How does an antibody grip a surface that is greasy in the middle and charged around the edges? That is the problem posed by this site on a C-type lysozyme inhibitor domain-containing protein from Bacteriovorax stolpii. Its strands present nonpolar side chains such as alanine and valine, while the neighboring loops carry acidic groups that need water or a polar partner.

The target sequence: MLYMKTLMIIALFSFSLNAYSLEKYVCTTGNLKLEITVTEEPEGKFVHWILGLIKDESASLDGRGRWQKEVESDDAFSAYNEETAIAYKNKRAVFVNGTNLGDAILFPVCVAL

The starting antibody Fv: VH: EVQLQQSGAELVRPGALVKLSCKASGFDFTTNLIHWVKQRPEQGLELIGWILAVFAFEIYDPKFQDKASITADTSSNTAYLQLSSLTSEDTAVYYCARLRRDDGSYWGQGTTLTVSS VL: DIKMTQSPSSMSASLGESVTITCKASRDIGGYVSWYQQKPWKSPKTLIYYASKLSDGVPSRFSGSGSGQDYSLTISSLESDDTATYYCLQEKSIPGTFGSGTKLELK

Here is the predicted structure of the unmutated complex.
């Protein structure tokens, strides 16, 4: 009788008119939230990410990169652009800003949507 | 007492493959980036790439994408640099490093690779 | 990616002098630069991070400055122990890029 309504996951802030969402994850640590959306686009499979505050949506960092399969796990993937990177593995994620490890943020809890 | 202990010097022939090791202690190996850096004789430092072992997540400088493979074994806290199709241009000292701002950088002692015909 | 143009490639200076080494990035890197010292036969060590912050244990005669594309390392009151090669590293774009290095010799 009671069920959660499944929202259709729609890609994204991509400029591609033919993009569609395959997977979406929400990861949290402290007051930070990392949203990860995997999309199929005409150029191939991509990952979009948004790093923000859980309770304040006015400040966020977003990125997009080509999806890359990670060989050590069935559910692992990564993506990067020139300035930021993410990886997802076994319901956990990491966000990396540049090459400096002080900007690496580990997300111990991710939930699939 | 952070330590990065690298494997011993290697002398190899052109076309061969080599795997260099870097054993970490004194910090959490799995959650810190481990960098690999090349230094040719009389040359500067070149960053090859890095690995974050907890995710098996590695990034390479594009010039090394087809030359180098970075891996890690979390059970032994060891990072590896594999170099393929070796030429004289690969003759260098190779460093592993943990580069952090707030408690300084830690570098291995370097591994000398000599590729000779 | 980001190219780092470091100058000069080498220099000589006397004890007690002040010297400045520069790095120019091919685009704005927002202060994401660090400076390394490598003495002969030794591994590099960090001097400066985030353009101007001293790493722990580094003498205050080392200082970093700059913004945008232009960054510099200044060594005041040179000591004989400062004979080394100095490198900048950009940390804005992944995986990072070293400058070509500056070899400093004391007369």
């Amino acid at each position: 009788m009671l069920y959660m309504k499944t929202l259709m996951i729609i890609a994204l802030f991509s400029f591609s008119l033919n993009a569609y969402s395959l997977e979406k994850y929400v990861c949290t640590t402290g007051n930070l939230k990392l949203e990860i959306t995997v999309t199929e686009e005409p150029e191939g499979k991509f990952v979009h990410w948004i790093l923000g505050l859980i309770k304040d949506e006015s400040a966020s960092l977003d990125g997009r990169g080509r999806w890359q399969k990670e060989v050590e796990s069935d559910d692992a993937f990564s993506a990067y652009n020139e300035e930021t990177a993410i990886a997802y593995k076994n319901k956990r994620a990491v966000f990396v800003n540049g090459t400096n490890l002080g900007d690496a943020i580990l997300f111990p809890v991710c939930v699939a949507l | 007492e952070v330590q990065l202990q690298q494997s011993g010097a290697e002398l190899v022939r052109p076309g061969a493959l080599v795997k260099l090791s870097c054993k970490a202690s004194g910090f959490d190996f799995t959650t810190n980036l481990i960098h690999w850096v090349k230094q040719r004789p009389e040359q500067g430092l070149e960053l090859i790439g890095w690995i974050l072992a907890v995710f098996a997540f590695e990034i390479y400088d594009p010039k090394f994408q087809d030359k180098a493979s970075i891996t890690a074994d979390t059970s032994s806290n060891t990072a590896y640099l594999q170099l393929s199709s070796l030429t004289s241009e690969d003759t260098a000292v190779y460093y592993c490093a943990r580069l952090r701002r707030d408690d300084g950088s830690y570098w291995g002692q370097g591994t000398t690779l000599t590729v000779s015909s | 990616d980001i190219k780092m143009t470091q100058s000069p490639s080498s220099m000589s200076a006397s004890l007690g002098e002040s010297v400045t080494i520069t790095c120019k990035a091919s685009r704005d890197i927002g202060g994401y630069v660090s400076w390394y010292q490598q003495k002969p036969w030794k591994s590099p060590k960090t001097l400066i991070y985030y353009a101007s912050k001293l790493s722990d244990g580094v003498p205050s005669r080392f200082s970093g400055s700059g913004s945008g594309q232009d960054y510099s390392l200044t060594i005041s009151s040179l000591e004989s122990d400062d004979t080394a090669t100095y490198y900048c590293l950009q940390e804005k774009s992944i995986p990072g890029t070293f400058g070509s290095g500056t070899k400093l010799e004391l007369k």

All structures and binding effects here are computed, and none has been measured. Residues are numbered sequentially along each chain, without an antibody numbering scheme. Each mutant is built on and compared with the working design, the best one up to that point.

Q: What does light-chain G96L do? This CDR-L3 glycine makes no lasting contact with the target.

A: Computed binding goes down sharply, and the starting design stays. The mutant cannot be placed reliably on the target. Leucine may crowd the loop, or the backbone may need a shape that only glycine adopts easily.

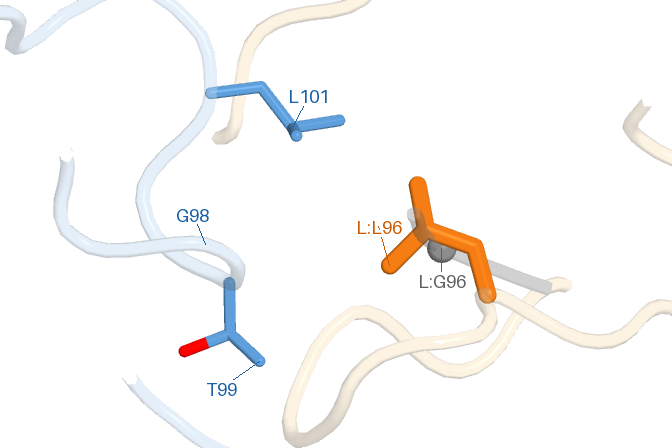
Light-chain G96L near target G98, T99 and L101, with the old side chain in gray, the new one in orange and target residues in blue. These views use one predicted model apiece and draw its polar contacts as dashes; the text goes by what most predictions agree on, which may be fewer bonds.

Q: What about heavy-chain F55I with light-chain G96H? The CDR-H2 phenylalanine lies across target A87, Y88, K89, R92, A93 and V94, while the glycine has no regular partner.

A: The pair is predicted to impair binding severely and is dropped. Again, no dependable complex emerges. Both mutants that replace the glycine fare badly, which suggests little room there and leaves the isoleucine's role unknown.

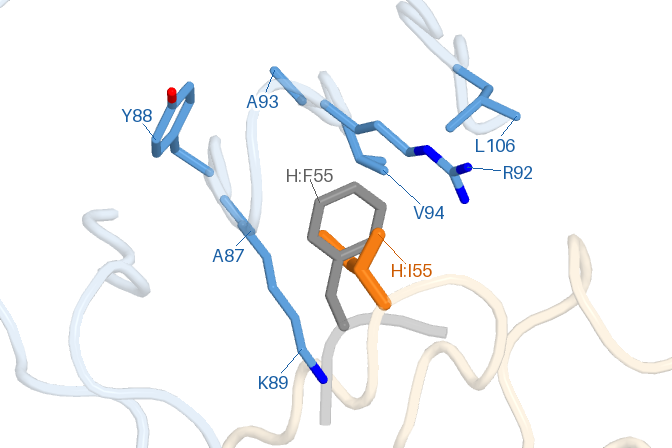
Heavy-chain F55I with target A87, Y88, K89, R92, A93, V94 and L106.

Q: How do heavy-chain V54I and R101N fare? V54, in CDR-H2, grazes target K89 and R92. R101, in CDR-H3, rests against and hydrogen-bonds to target N100 and forms a salt bridge with target D103.

A: They are predicted to be neutral, so nothing is carried forward. The isoleucine only brushes K89, and the asparagine keeps a hydrogen bond to N100 but loses the salt bridge. That charge pair may be worth little, as is common where water competes for the charges.

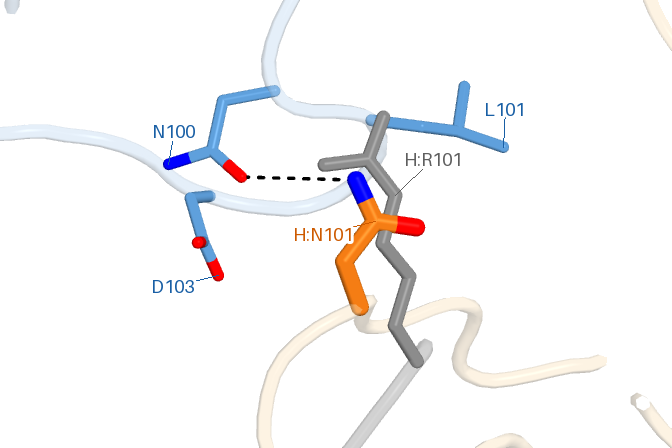
Heavy-chain R101N with target N100, L101 and D103.

Q: What happens with heavy-chain A56S? This CDR-H2 alanine is in faint contact with target E70 and E72.

A: Computed binding hardly moves, and alanine stays. Serine gains a hydrogen bond to E72, which probably just replaces bonds that both groups made with water.

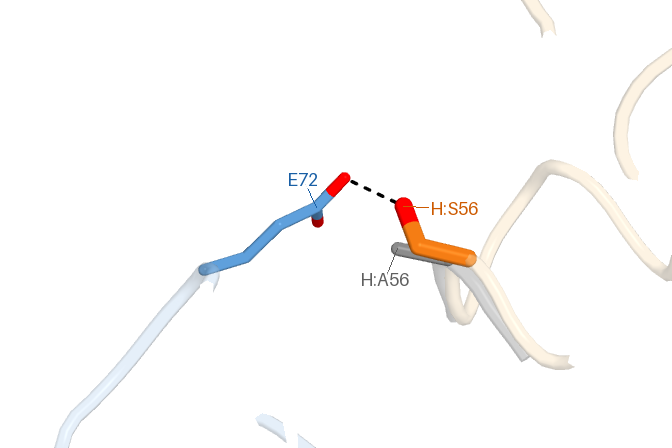
Heavy-chain A56S beside target E72.

Q: What comes of heavy-chain L52V plus light-chain I94L? The CDR-H2 leucine sits against target V94. The CDR-L3 isoleucine contacts target E83, T84 and G98 and shares a backbone hydrogen bond with target E82.

A: This mutant ranks higher and becomes the working design. The valine only skims target V96. The leucine keeps the backbone bond and lies along E82, E83 and T84, giving up G98. Its different branching may suit that loop, or the smaller valine may relieve crowding, but the two effects cannot be separated.

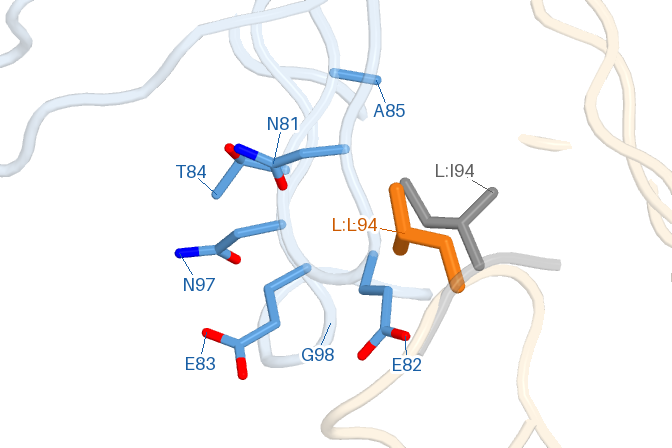
Light-chain I94L with target N81 through A85, N97 and G98.

Q: What is the effect of heavy-chain F57L? This CDR-H2 ring covers target S78, A85 and A87.

A: The mutation is predicted to stabilize the complex and is kept. Leucine contacts A85, I86 and A87, and both heavy-chain I59 and light-chain L94 now reach target A85. A close approach between the like charges of heavy-chain E58 and target E70 also disappears in this model. The smaller side chain probably lets its neighbors settle closer to the strand.

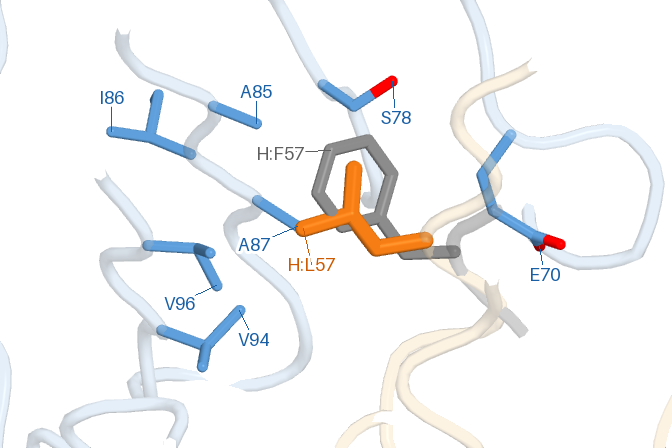
Heavy-chain F57L with target E70, S78, A85, I86, A87, V94 and V96.

Q: How does heavy-chain A56N compare? The alanine now just brushes target E70.

A: It ranks about the same and is left behind. Asparagine makes the same glancing contact. Together with the serine result, this suggests an edge position where small polar groups add little.

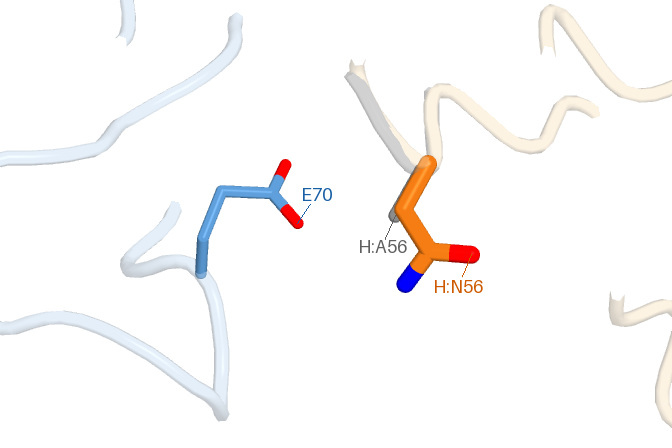
Heavy-chain A56N beside target E70.

Q: What follows from heavy-chain L33W with light-chain Y32M? The CDR-H1 leucine nestles against target V96, G102 and A104, and the CDR-L1 tyrosine leans on target T99.

A: Together they are predicted to be strongly deleterious, and both are discarded. Tryptophan keeps V96 but otherwise turns to target T99, N100 and L101, while methionine only skims target N97, G98 and D103. New contacts appear elsewhere, but heavy-chain W50 loses target V96 and heavy-chain V52 loses target A104. The bulky ring may disturb the central packing, though losing the tyrosine could matter too.

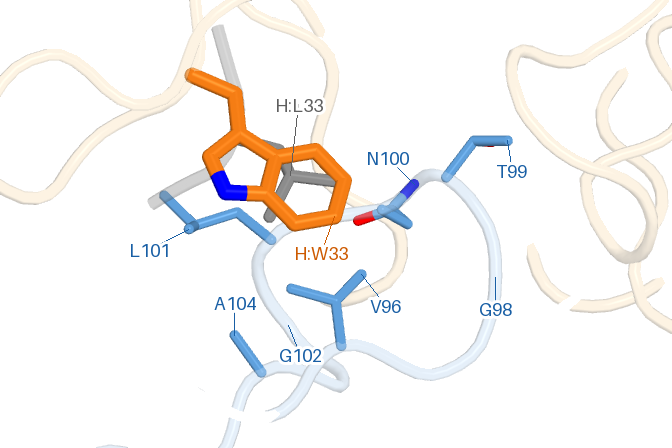
Heavy-chain L33W with target V96, G98 through G102, and A104.

Q: And heavy-chain L33V with F55Y? L33 touches target V96, G102 and A104, while F55 spans target A87 to K89, R92 to V94, and L106.

A: Computed binding drops steeply, leaving the working design unchanged. The antibody shifts on the target: valine contacts L101, tyrosine holds only A93 and V94, and heavy-chain W50 again loses target V96. Position 33 may need a leucine-sized residue, or the tyrosine hydroxyl may fit poorly against the strands.

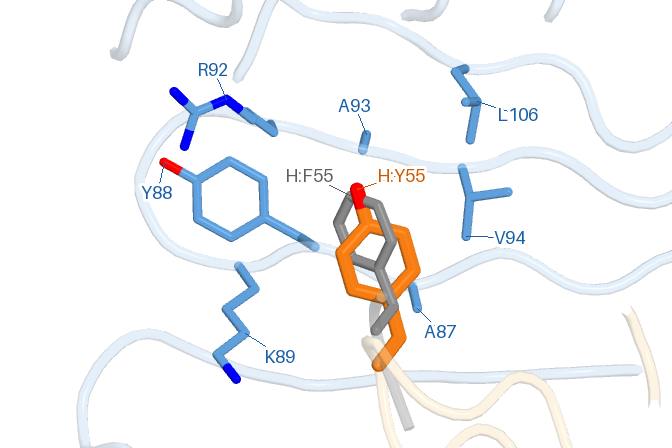
Heavy-chain F55Y with target A87, Y88, K89, R92, A93, V94 and L106.

Q: What does light-chain E91L do? This CDR-L3 glutamate makes only marginal contact with target G98.

A: It ranks lower, so glutamate stays. Leucine finds no lasting partner. Heavy-chain V54 gains target V94, but heavy-chain L33 loses target A104 and heavy-chain F55 loses target L106. The local contacts do not explain this, although the glutamate might help position the antibody's loops.

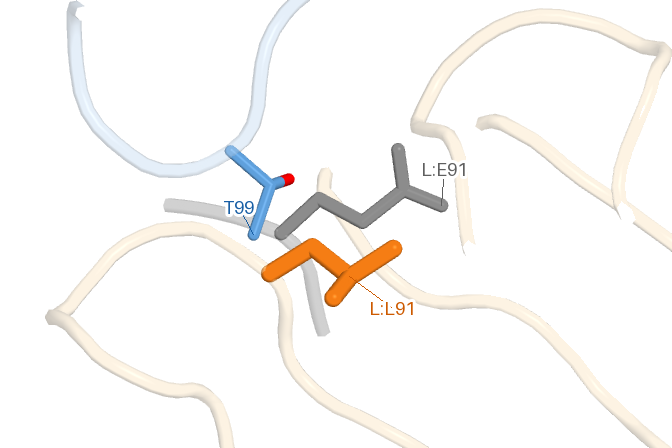
Light-chain E91L near target T99.

Q: How about heavy-chain W50V and I59M, both in CDR-H2? The tryptophan presses on target V96, and the isoleucine on target Y80 and A85.

A: These are predicted to destabilize the complex greatly and are not kept. The modelled arrangement is too uncertain to read contacts from. Replacing tryptophan with valine could leave a large cavity, though methionine may share the blame.

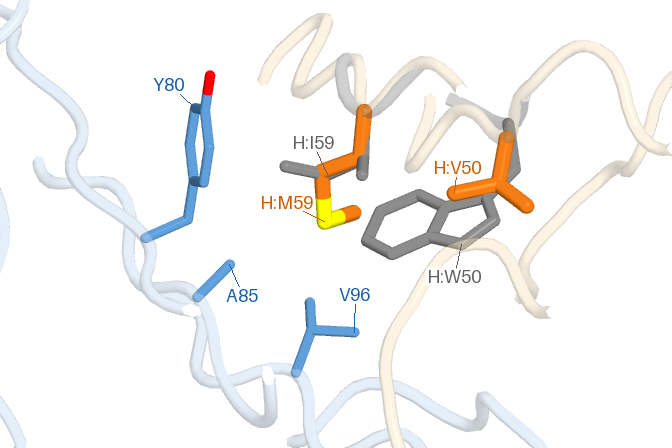
Heavy-chain I59M and W50V with target Y80, A85 and V96.

Q: What results from heavy-chain R100A with light-chain L94F? The CDR-H3 arginine lies against target D103 in a salt bridge. The leucine contacts target E83, T84 and A85, with a backbone bond to target E82.

A: Computed binding goes down, and the working design stands. Alanine merely grazes target N100. Phenylalanine keeps the backbone bond and extends to target V96 and N97, but heavy-chain L57 loses target I86 and heavy-chain I59 loses target A85. The ring may displace its neighbors, or the missing salt bridge may be the cost.

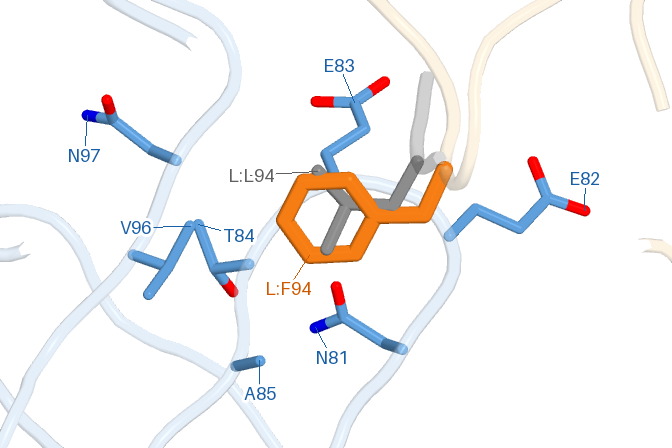
Light-chain L94F with target N81 through A85, V96 and N97.

Q: What do heavy-chain V52P and A56P do to CDR-H2? The valine rests on target A104, and the alanine lightly touches target E70.

A: The mutant ranks far lower and is set aside. P52 has no regular contact, while P56 meets target E70, A76, F77 and K89 and makes a backbone hydrogen bond to target S78. Heavy-chain L57 moves off target I86 and A87. Proline restricts the backbone, so the pair probably reshapes a loop that already fitted.

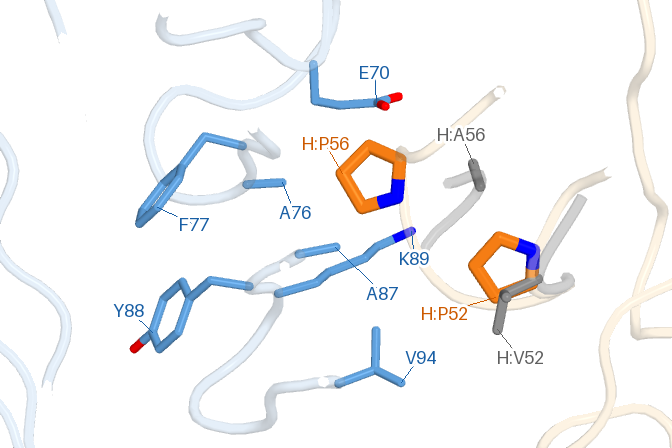
Heavy-chain A56P and V52P with target E70, A76, F77, A87, Y88, K89 and V94.

Q: What about heavy-chain N32R and L99Y? The CDR-H1 asparagine brushes target D103, and the CDR-H3 leucine brushes target G102.

A: The predicted effect is neutral, and neither is adopted. Arginine forms a salt bridge with D103 and tyrosine settles against G102, but heavy-chain V52 loses target A104. Gains and losses may cancel, or the charge pair may again count for little.

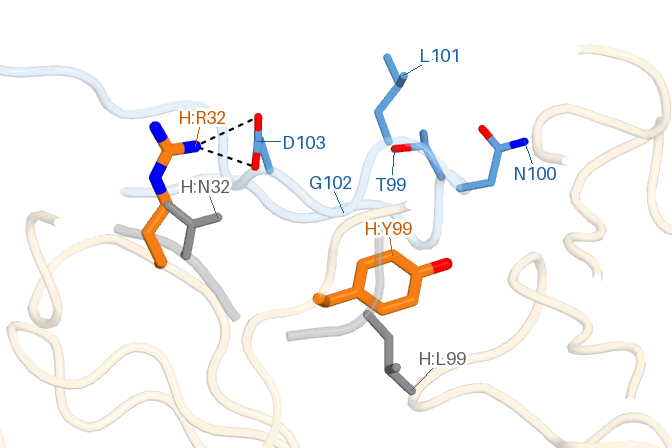
Heavy-chain L99Y and N32R with target T99 through D103.

Q: What happens with heavy-chain F55L and I59R? The phenylalanine covers target A87 to K89, R92 to V94, and L106. The isoleucine touches target Y80 and A85.

A: The pair is predicted to improve binding and enters the working design. Leucine covers the same patch except L106, which heavy-chain V54 picks up. Arginine keeps Y80 and A85 and adds a hydrogen bond to the backbone of target N81. Elsewhere, heavy-chain N32 gains a hydrogen bond to target D103, and light-chain K92 loses a salt bridge with target E83. Arginine's nonpolar stem and polar tip seem suited to this border, but either mutation could drive the gain.

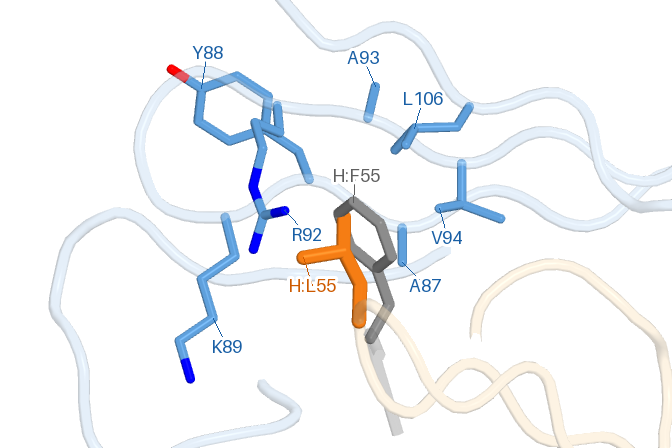
Heavy-chain F55L with target A87, Y88, K89, R92, A93, V94 and L106.

Q: How do heavy-chain L99A and light-chain E91T fare? The leucine has no persistent target contact here, and the glutamate only skims target G98.

A: They are predicted to be highly deleterious and are dropped. No reliable placement on the target is found. Direct contacts offer no explanation, but these residues may support the loops from within, which would fit the earlier result at light-chain 91.

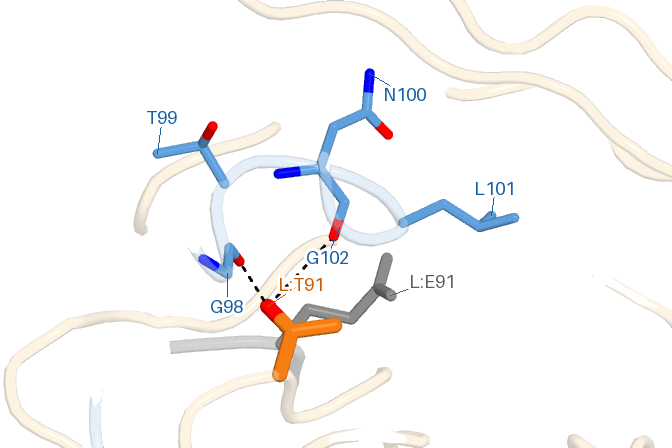
Light-chain E91T with target G98 through G102.

The best design overall carries heavy-chain L52V, F55L, F57L and I59R, plus light-chain I94L. It ranks far higher than the start, and its interface is predicted with confidence.

Its sequence: VH: EVQLQQSGAELVRPGALVKLSCKASGFDFTTNLIHWVKQRPEQGLELIGWIVAVLALERYDPKFQDKASITADTSSNTAYLQLSSLTSEDTAVYYCARLRRDDGSYWGQGTTLTVSS VL: DIKMTQSPSSMSASLGESVTITCKASRDIGGYVSWYQQKPWKSPKTLIYYASKLSDGVPSRFSGSGSGQDYSLTISSLESDDTATYYCLQEKSLPGTFGSGTKLELK

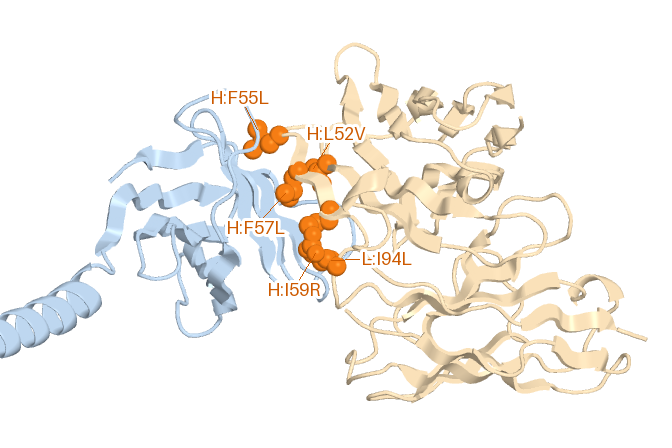
The final complex, with the target in pale blue, the antibody in pale orange and side chains that differ from the start as orange spheres.

What does this target want? The predictions favor moderately sized nonpolar side chains on its strands: heavy-chain L57 over target A85 to A87, L55 across target A87 to K89 and R92 to V94, and V52 against target V94 and A104. Heavy-chain L33 and the larger W50 cover target V96. Only the leucine at 57 shows a predicted benefit on its own, since the other retained mutations came in pairs.

At the acidic edge, the favored design uses heavy-chain R59 to lie on target Y80 and reach the backbone of target N81, and light-chain L94 to pack along target E83 and T84 while its backbone bonds to target E82. Extra polar contacts from heavy-chain S56 or R32 bring no evident predicted gain.

The predictions also favor keeping light-chain G96 and E91, despite how little they touch the target. They argue against prolines in CDR-H2 and, less certainly because these mutations had partners, against resizing heavy-chain L33, shrinking heavy-chain W50 or putting a ring at light-chain 94.